A binder for this site has to cover small, largely nonpolar side chains on the target's helices and strands while accommodating the acids and bases scattered around them. The target is the autoinducer-binding domain protein of the LuxR regulatory family from Hyphomicrobiales, and the starting design is an 82-residue minibinder that meets it with its second and third helices. All structures and binding outcomes here are computed, and none has been measured.

Target sequence: MEIWFQKLIDVTAVARTREMFNGALTELARELGFEYYAYLNLQPVGTFAVSNYSPEWQDRYFSKSFSEIDPVVLIAKSTMRAFTWSSENTRKVKSRRVRQFYLDAAGFGIRSGITIPVATAFRRIAMLTIASHKPCLSLNLDLDPVAAATAVAQLHVRIEQAQIEPTAKPSIRMTAKQALMLKWSSEGKSMSDIATIENMTYANVNFHMNNARRKLGASTQAQATALATKLRLI

Starting binder sequence: MLREIRRLIRIVRRQLRRTRNNPRIRSSFRLALRFLRALRRDVRPAIRNGRDSAYMIEELAETLRDIRAYLRSTLQEARAAQ

Computed backbone of the complex, before any changes:
Amino acid sequence: MEIWFQKLIDVTAVARTREMFNGALTELARELGFEYYAYLNLQPVGTFAVSNYSPEWQDRYFSKSFSEIDPVVLIAKSTMRAFTWSSENTRKVKSRRVRQFYLDAAGFGIRSGITIPVATAFRRIAMLTIASHKPCLSLNLDLDPVAAATAVAQLHVRIEQAQIEPTAKPSIRMTAKQALMLKWSSEGKSMSDIATIENMTYANVNFHMNNARRKLGASTQAQATALATKLRLI
Amino acid sequence: MLREIRRLIRIVRRQLRRTRNNPRIRSSFRLALRFLRALRRDVRPAIRNGRDSAYMIEELAETLRDIRAYLRSTLQEARAAQ
């Protein structure tokens, strides 16, 4: 696994486009005997993804809000350590939604995998999954969880710096006023400046800015502005 | 942050000289060196870019924390092999 992590770092250091990341991550997954990869970035507004999953599976996953019930995501959040998973034990699952999730995933060829979660800035979570159509993993992995988390942290930073457009993202519902507040903030305007520019009261500007900040899960106006820019909401 | 990254790189290079006869531990230090060099490369442009740099500095700080944990574990293993 150390050599595989070195390859991940080396490839992600030079990749600049989604196509380069997709090619590199698909090949790295294939070297371990996996067909699929998925990078997930969990935000308060929803989940952002870069993956080689089929567009149909991505659309279903996001339209049904499967990130809320996906056992892999829930285990990643609760343990924050690398783990393997398989859909072989779906008969023990009591939740009908979770059982349906596994059936839908299996229908798209996603039956077993490895997931590596990492803590990111602002108490957020990213994770890399590599997945197979095979119901069981044949790989005996000796995975150093600290090395794995560190490698995925570097992948996350490179995706963020390269401004890679996600292959799937949440439907984010900002009002026109909320987007306008953040737009002016991105240009360096204070709330007093915005009030003058837009012929609004300071209280009204503050109201819309606070609502925008809350939707983004941001603790400061500067953080909200940075997140809105990264998420292309403004 | 760059000062800390440079300090950690010097530590790793010293450990690579001290562990020439232990291929497993050297491989772990080579990985640590790769982590640190990649982080250094990412920090330089983030420092120059104003408000975008503030967001990215938080992301890079989390990554540095992970690298320190990996290096701490590797250093403990190297001491035990002495």

With leucine in place of the binder's Asp66, affinity for the target is predicted to increase. Asp66, on helix 3, packs against the target's Thr150 and shares a backbone hydrogen bond with it, whereas leucine keeps only the packing. The likely benefit is that a carboxylate no longer has to shed water beside a mostly nonpolar surface. This variant becomes the current lead.

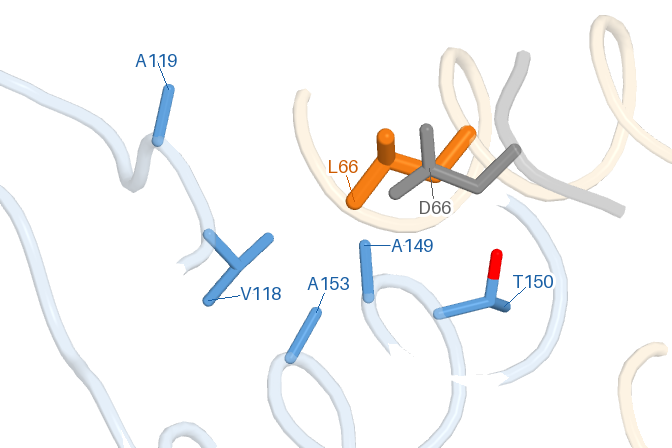
Leucine in place of Asp66 near the target's Val118, Thr150 and Ala153, with the old side chain gray, the new one orange and target residues blue. Throughout, dashed lines are the polar contacts of just the one model drawn; some don't hold up in repeat predictions, and the text doesn't count them.

Per the model, asparagine in place of Asp42 moves binding neither up nor down. This helix 2 position gives up its salt bridge to the target's Arg158, stays against Val157 and adds packing and a backbone hydrogen bond with Gln161. The salt bridge seems replaceable, and the lead is unchanged.

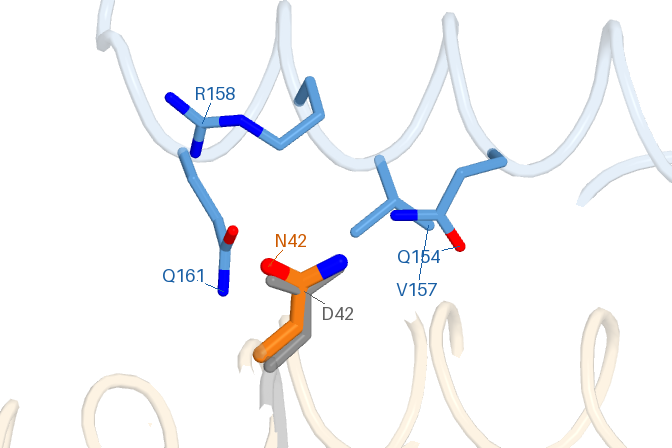
Asparagine in place of Asp42, with the target's Val157, Arg158 and Gln161.

In the presence of tryptophan in place of Asp52, arginine in place of Ala54 and isoleucine in place of Tyr55, modelled binding appears diminished. The new tryptophan in the loop and arginine on helix 3 only graze the target. Isoleucine still meets the target's Phe122 and reaches Ala226 and Leu227, but lacks tyrosine's packing on Lys230 and hydrogen bonds to Arg124 and Glu160. That loss is a plausible cause, though not isolated. The variant is dropped.

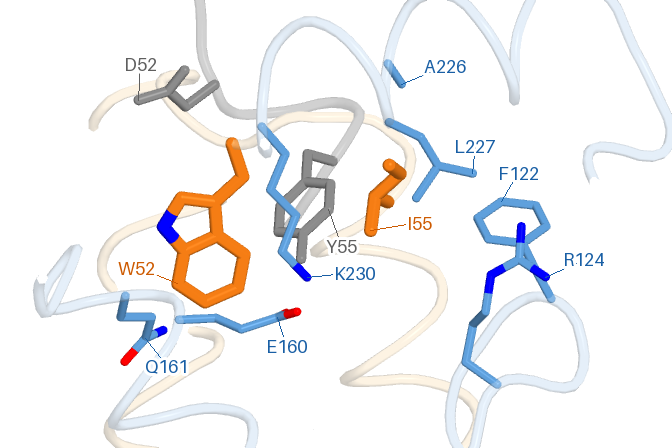
Isoleucine in place of Tyr55 and tryptophan in place of Asp52, with the target's Phe122, Arg124, Glu160 and Gln161.

Tyrosine in place of Arg34, together with leucine in place of Asp42, appears to have little effect on predicted binding. On helix 2, tyrosine packs against the target's Gln6 and Ile9, giving up arginine's hydrogen bond to Gln6 and salt bridge to Asp10. Leucine keeps the contact with the target's Val157 but cannot pair with Arg158. Nonpolar contact may offset the lost charge pairs. Neither replacement is kept.

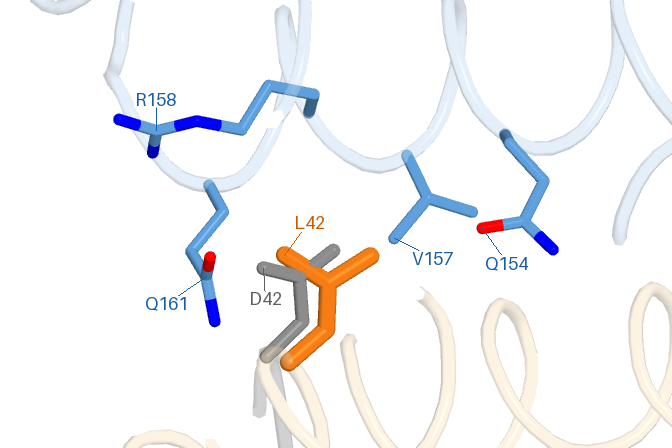
Leucine in place of Asp42, with the target's Val157, Arg158 and Gln161.

With leucine in place of Phe35, affinity is expected to decrease. The phenylalanine ring extends from helix 2 across the target's Ile9, Ala147, Thr150 and Ala151. Leucine reaches Ile9 and Thr150 but neither alanine, and the backbone hydrogen bond with the target's Gln154 disappears. The smaller side chain probably underfills this patch, so phenylalanine stays.

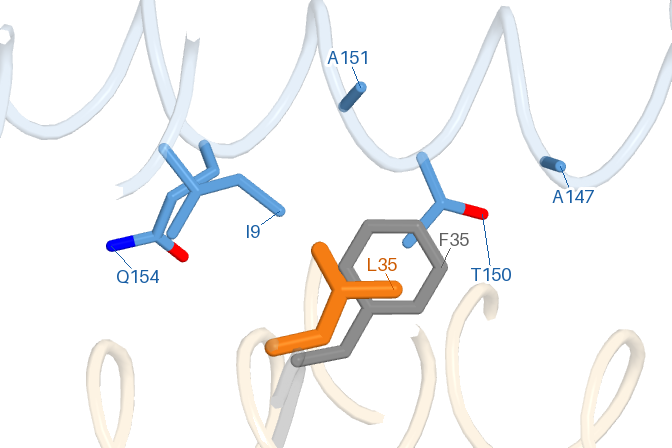
Leucine in place of Phe35, with the target's Ile9, Ala147, Thr150 and Ala151.

Per the model, tryptophan in place of Phe35 moves binding downward from the current lead. The indole covers the same nonpolar patch, but the backbone hydrogen bond with the target's Gln154 is lost, as is the bond from the binder's Arg34 to the target's Gln6. The larger ring may nudge helix 2 out of position. The lead retains phenylalanine, which seems to suit the space better than a smaller or larger residue.

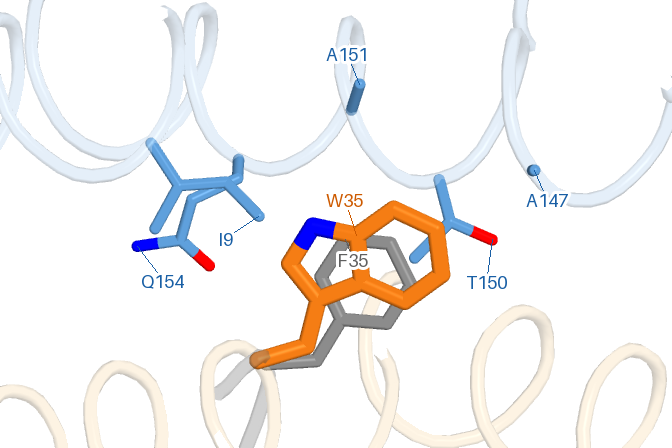
Tryptophan in place of Phe35, with the target's Ile9, Ala151 and Gln154.

In the presence of isoleucine in place of Leu31, glutamine in place of Glu59 and glutamine in place of Tyr70, computed binding appears greatly diminished. Isoleucine, on helix 2, trades contact with the target's Phe5 for Gln6. On helix 3, Gln59 keeps the hydrogen bond to the backbone of the target's Ala121 but loses the one to His156. Gln70 touches only the target's Val146, where tyrosine also covers Asp144 and Ala147. The damage cannot be assigned to any one replacement, and all are discarded.

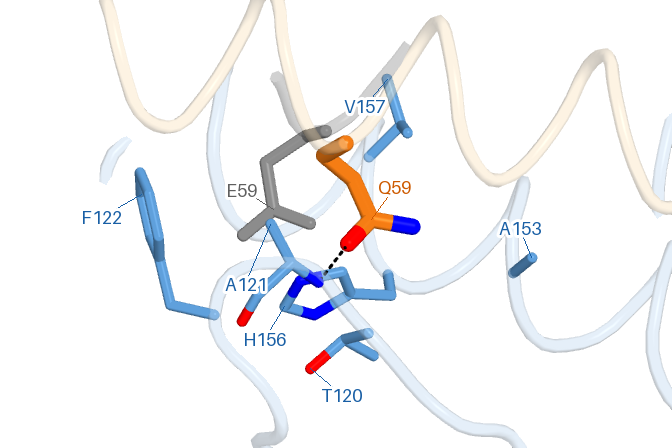
Glutamine in place of Glu59, with the target's Thr120, Ala121 and His156.

Asparagine in place of Met56, combined with glutamine in place of Leu66, appears to impair predicted binding. Methionine, on helix 3, lies against the target's Glu160 and Gln161, while the shorter asparagine just brushes Gln161. Gln66 adds contact with the target's Val118 and restores the backbone hydrogen bond with Thr150, but returns a polar group to that surface. Either loss of nonpolar character could be responsible, and the lead stands.

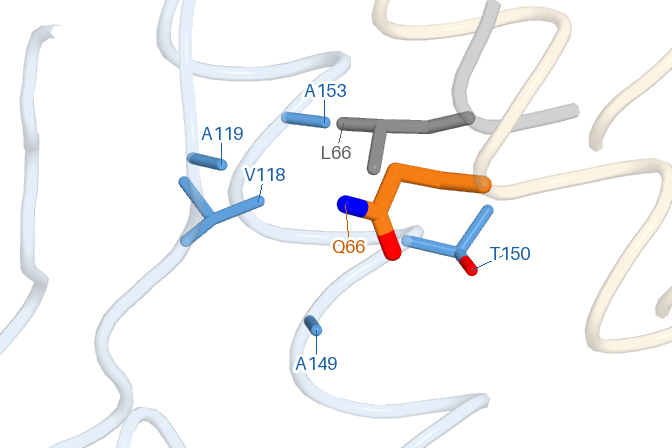
Glutamine in place of Leu66, with the target's Val118, Thr150 and Ala153.

With glycine in place of Ser27, affinity is predicted to stay put. Removing this helix 2 hydroxyl removes a hydrogen bond to the target's Glu2. The bond probably contributes little, as is common where water can compete for both partners. Serine remains.

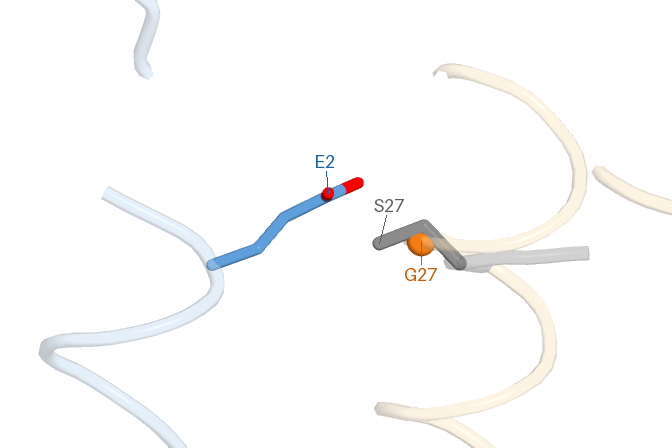
Glycine in place of Ser27, with the target's Glu2.

Per the model, lysine in place of Tyr70 moves binding downward. Lysine forms a salt bridge with the target's Asp144 but abandons the ring's packing over Asp144, Val146 and Ala147. A charge pair seems a poor exchange for covering that surface, and tyrosine is retained.

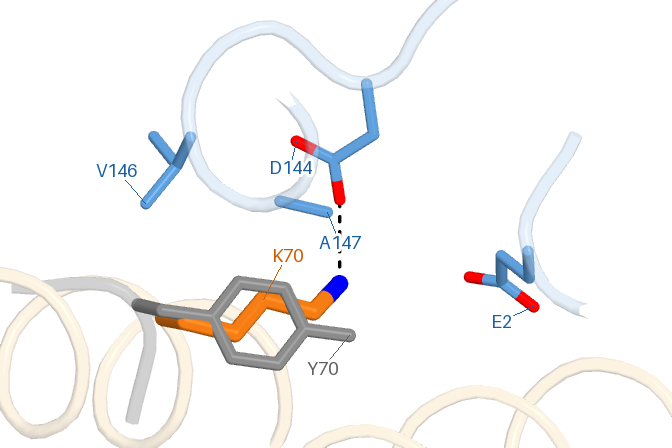
Lysine in place of Tyr70, with the target's Asp144, Val146 and Ala147.

In the presence of glutamate in place of Pro45 and glutamine in place of Ser73, modelled binding appears enhanced. Neither original residue has a steady contact with the target. Glu45, on helix 2, forms salt bridges with the target's Arg16 and Arg158, while Gln73, on helix 3, hydrogen-bonds to the target's Asp144 and packs against Val146. Both extend the interface, and removing proline may also steady the helix, but their shares cannot be separated. The pair is carried into the current lead.

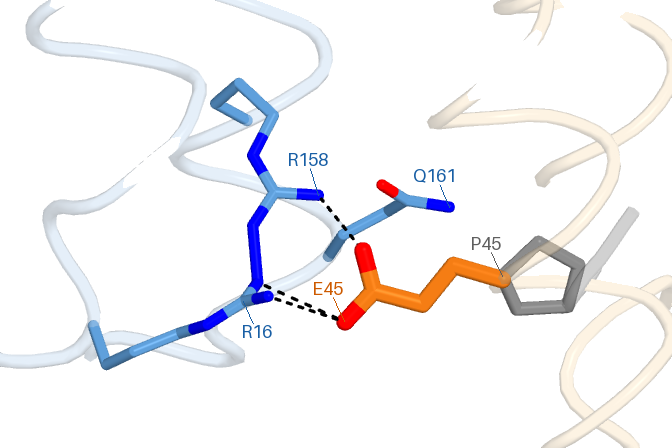
Glutamate in place of Pro45, with the target's Arg16 and Arg158.

Leucine in place of Phe35, phenylalanine in place of Leu39 and phenylalanine in place of Tyr55 together appear to impair predicted binding. Leu35 again misses the target's Ala147 and Ala151. Position 39, on helix 2, only skims the target's Gln154 with either side chain, and Phe55 keeps most of tyrosine's packing except on the target's Leu227. Since Leu35 is unfavorable alone, it may account for the decline. The variant is set aside.

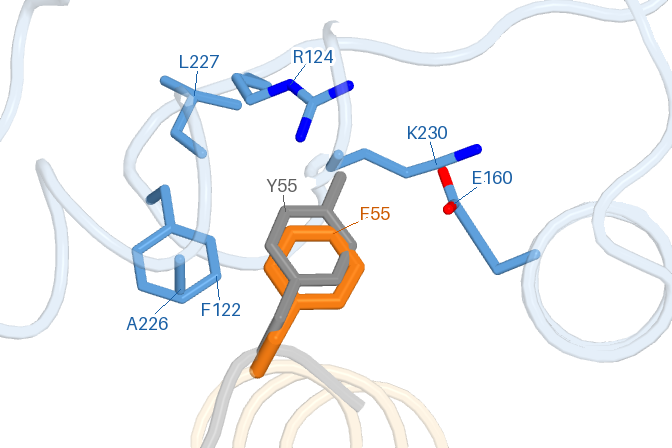
Phenylalanine in place of Tyr55, with the target's Phe122, Glu160, Leu227 and Lys230.

With methionine in place of Arg51, tyrosine in place of Glu58 and methionine in place of Glu59, affinity is expected to remain about the same. In the loop, Met51 packs against the target's Gln161 instead of hydrogen-bonding to its backbone. Tyr58, on helix 3, shifts contact from the target's Phe122 to Ala121. Met59 packs on the target's Thr120, Ala121 and His156, giving up glutamate's hydrogen bonds but also removing a negative charge near Glu160. Gains and losses may cancel, and none of these is adopted.

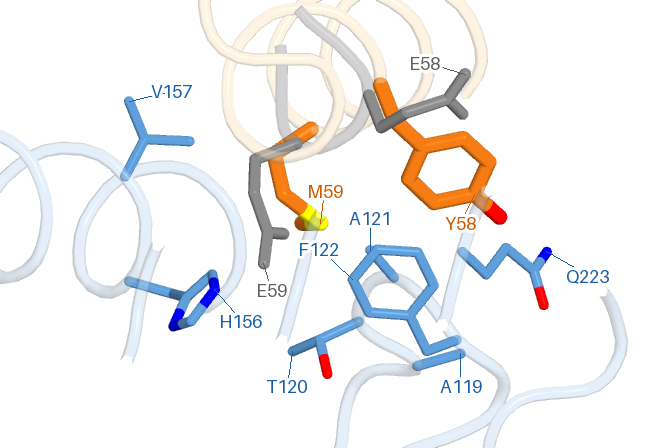
Methionine in place of Glu59 and tyrosine in place of Glu58, with the target's Ala121, Phe122 and His156.

Per the model, asparagine in place of Glu62 leaves binding essentially level. This helix 3 residue faces a target strand, where the amide gains a hydrogen bond to the backbone of Ala119 and keeps the packing on Thr120 but loses Ala121. The exchange looks even, so the lead is unchanged.

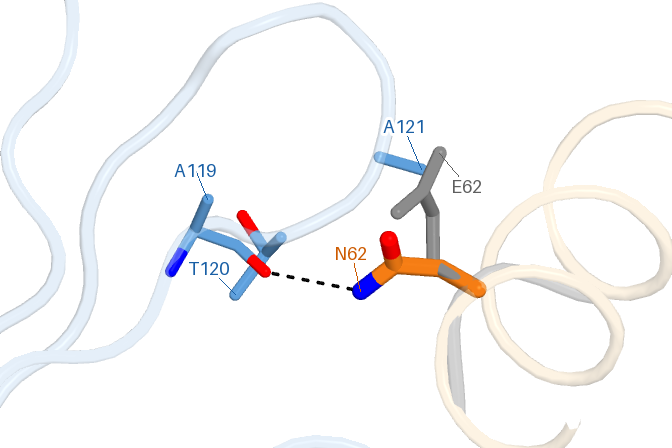
Asparagine in place of Glu62, with the target's Ala119, Thr120 and Ala121.

In the presence of isoleucine in place of Arg41, computed binding appears unaffected. The arginine, on helix 2, only grazes the target's Ala13, and isoleucine makes no steady contact, so there seems little to lose. Arginine stays.

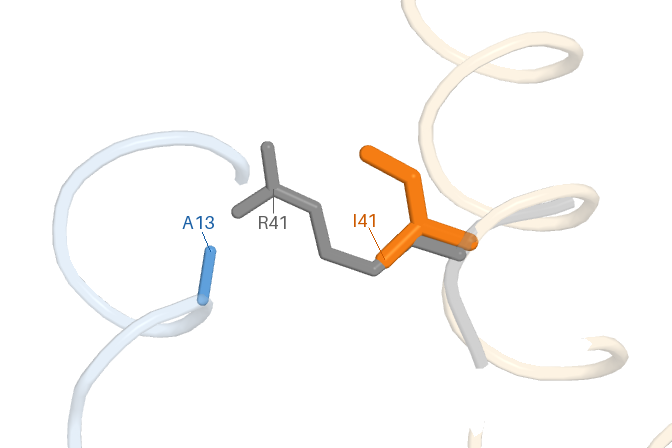
Isoleucine in place of Arg41, with the target's Ala13.

Alanine in place of Arg41 appears to have no real effect on predicted binding. Alanine also lacks a lasting contact with the target, which suggests that neither charge nor bulk matters much here. It is not carried forward.

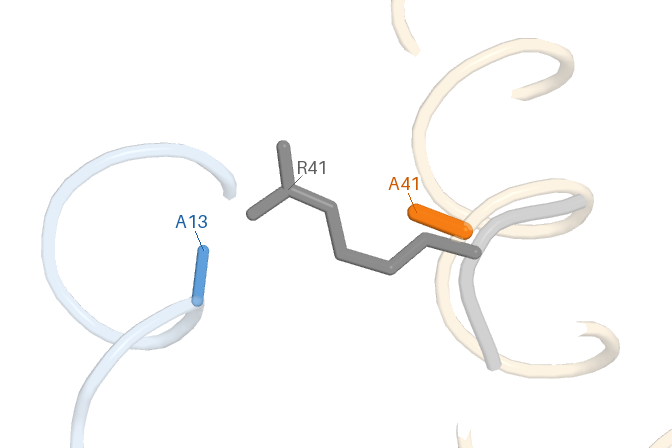
Alanine in place of Arg41, with the target's Ala13.

With glutamine in place of Leu60, glutamine in place of Glu62 and valine in place of Thr63, affinity is predicted to increase. All lie on helix 3, where position 60 remains marginal to the interface. Gln62 hydrogen-bonds to the backbone of the target's Ala119, as asparagine does, yet is long enough to keep packing on both Thr120 and Ala121. Valine swaps threonine's hydroxyl for a methyl and extends its contact from the target's Gln154 to Ala153 and Val157. These two are the likelier contributors, though neither is tested alone. The whole set enters the current lead.

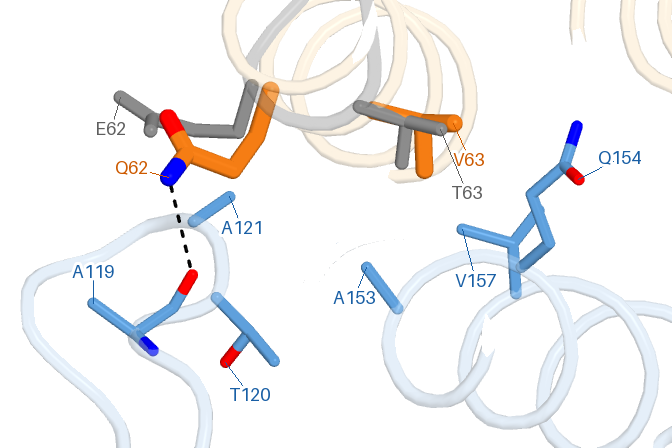
Valine in place of Thr63 and glutamine in place of Glu62, with the target's Ala119, Ala153 and Val157.

Per the model, threonine in place of Tyr70 moves binding downward. In the current lead, tyrosine packs on the target's Val146 and Ala147 and hydrogen-bonds to Glu2, whereas threonine reaches only Val146. Helix 2 also loses contacts with the target's Glu2, Phe5 and Gln154. As with lysine and glutamine, the missing ring is a likely weakness, and tyrosine stays.

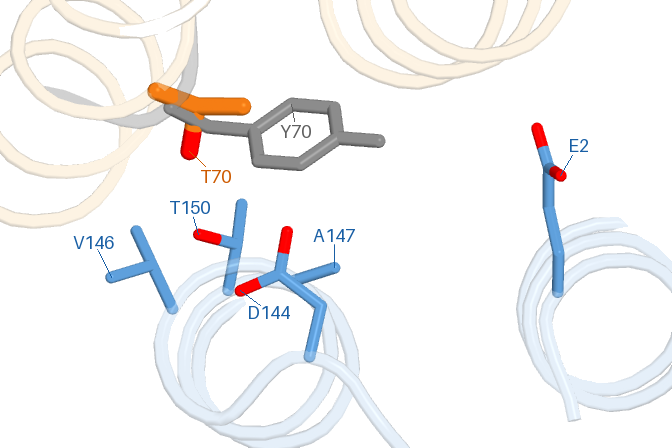
Threonine in place of Tyr70, with the target's Glu2, Val146 and Ala147.

The best design overall therefore carries Glu45, Gln60, Gln62, Val63, Leu66 and Gln73. It is predicted to bind far better than the starting design, and its interface is modelled with confidence.

Final binder sequence: MLREIRRLIRIVRRQLRRTRNNPRIRSSFRLALRFLRALRRDVREAIRNGRDSAYMIEEQAQVLRLIRAYLRQTLQEARAAQ

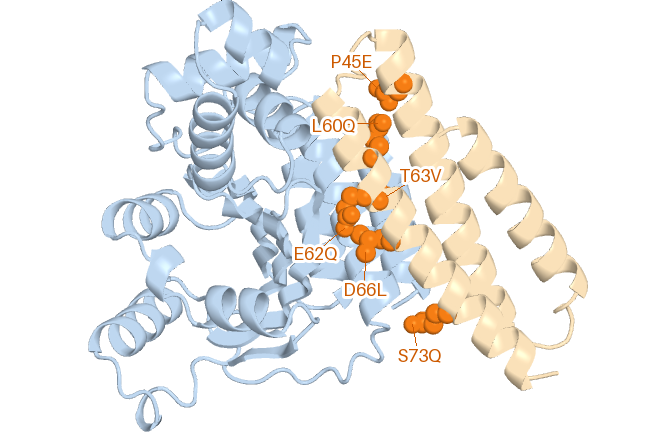
The final complex, with the target pale blue, the binder pale orange and side chains that differ from the start as orange spheres.

The predictions favor a binder with a well-fitted nonpolar center: Phe35 over the target's Ile9, Ala147 and Ala151, Leu66 against Thr150, and Tyr70 over Val146 and Ala147. On evidence from combined replacements only, they also favor binder Val63 against the target's Ala153 and Val157, Tyr55 by Phe122, and Met56 along Glu160 and Gln161. With the same caveat, the margins suit polar side chains long enough to find partners: Glu45 for the target's Arg16, Gln62 for the Ala119 backbone and Gln73 for Asp144. Binder positions 27, 41 and 42 tolerate the replacements tried. The predictions argue against an acid at position 66, a smaller or larger side chain at 35, and trading the ring at 70 for a short or charged residue.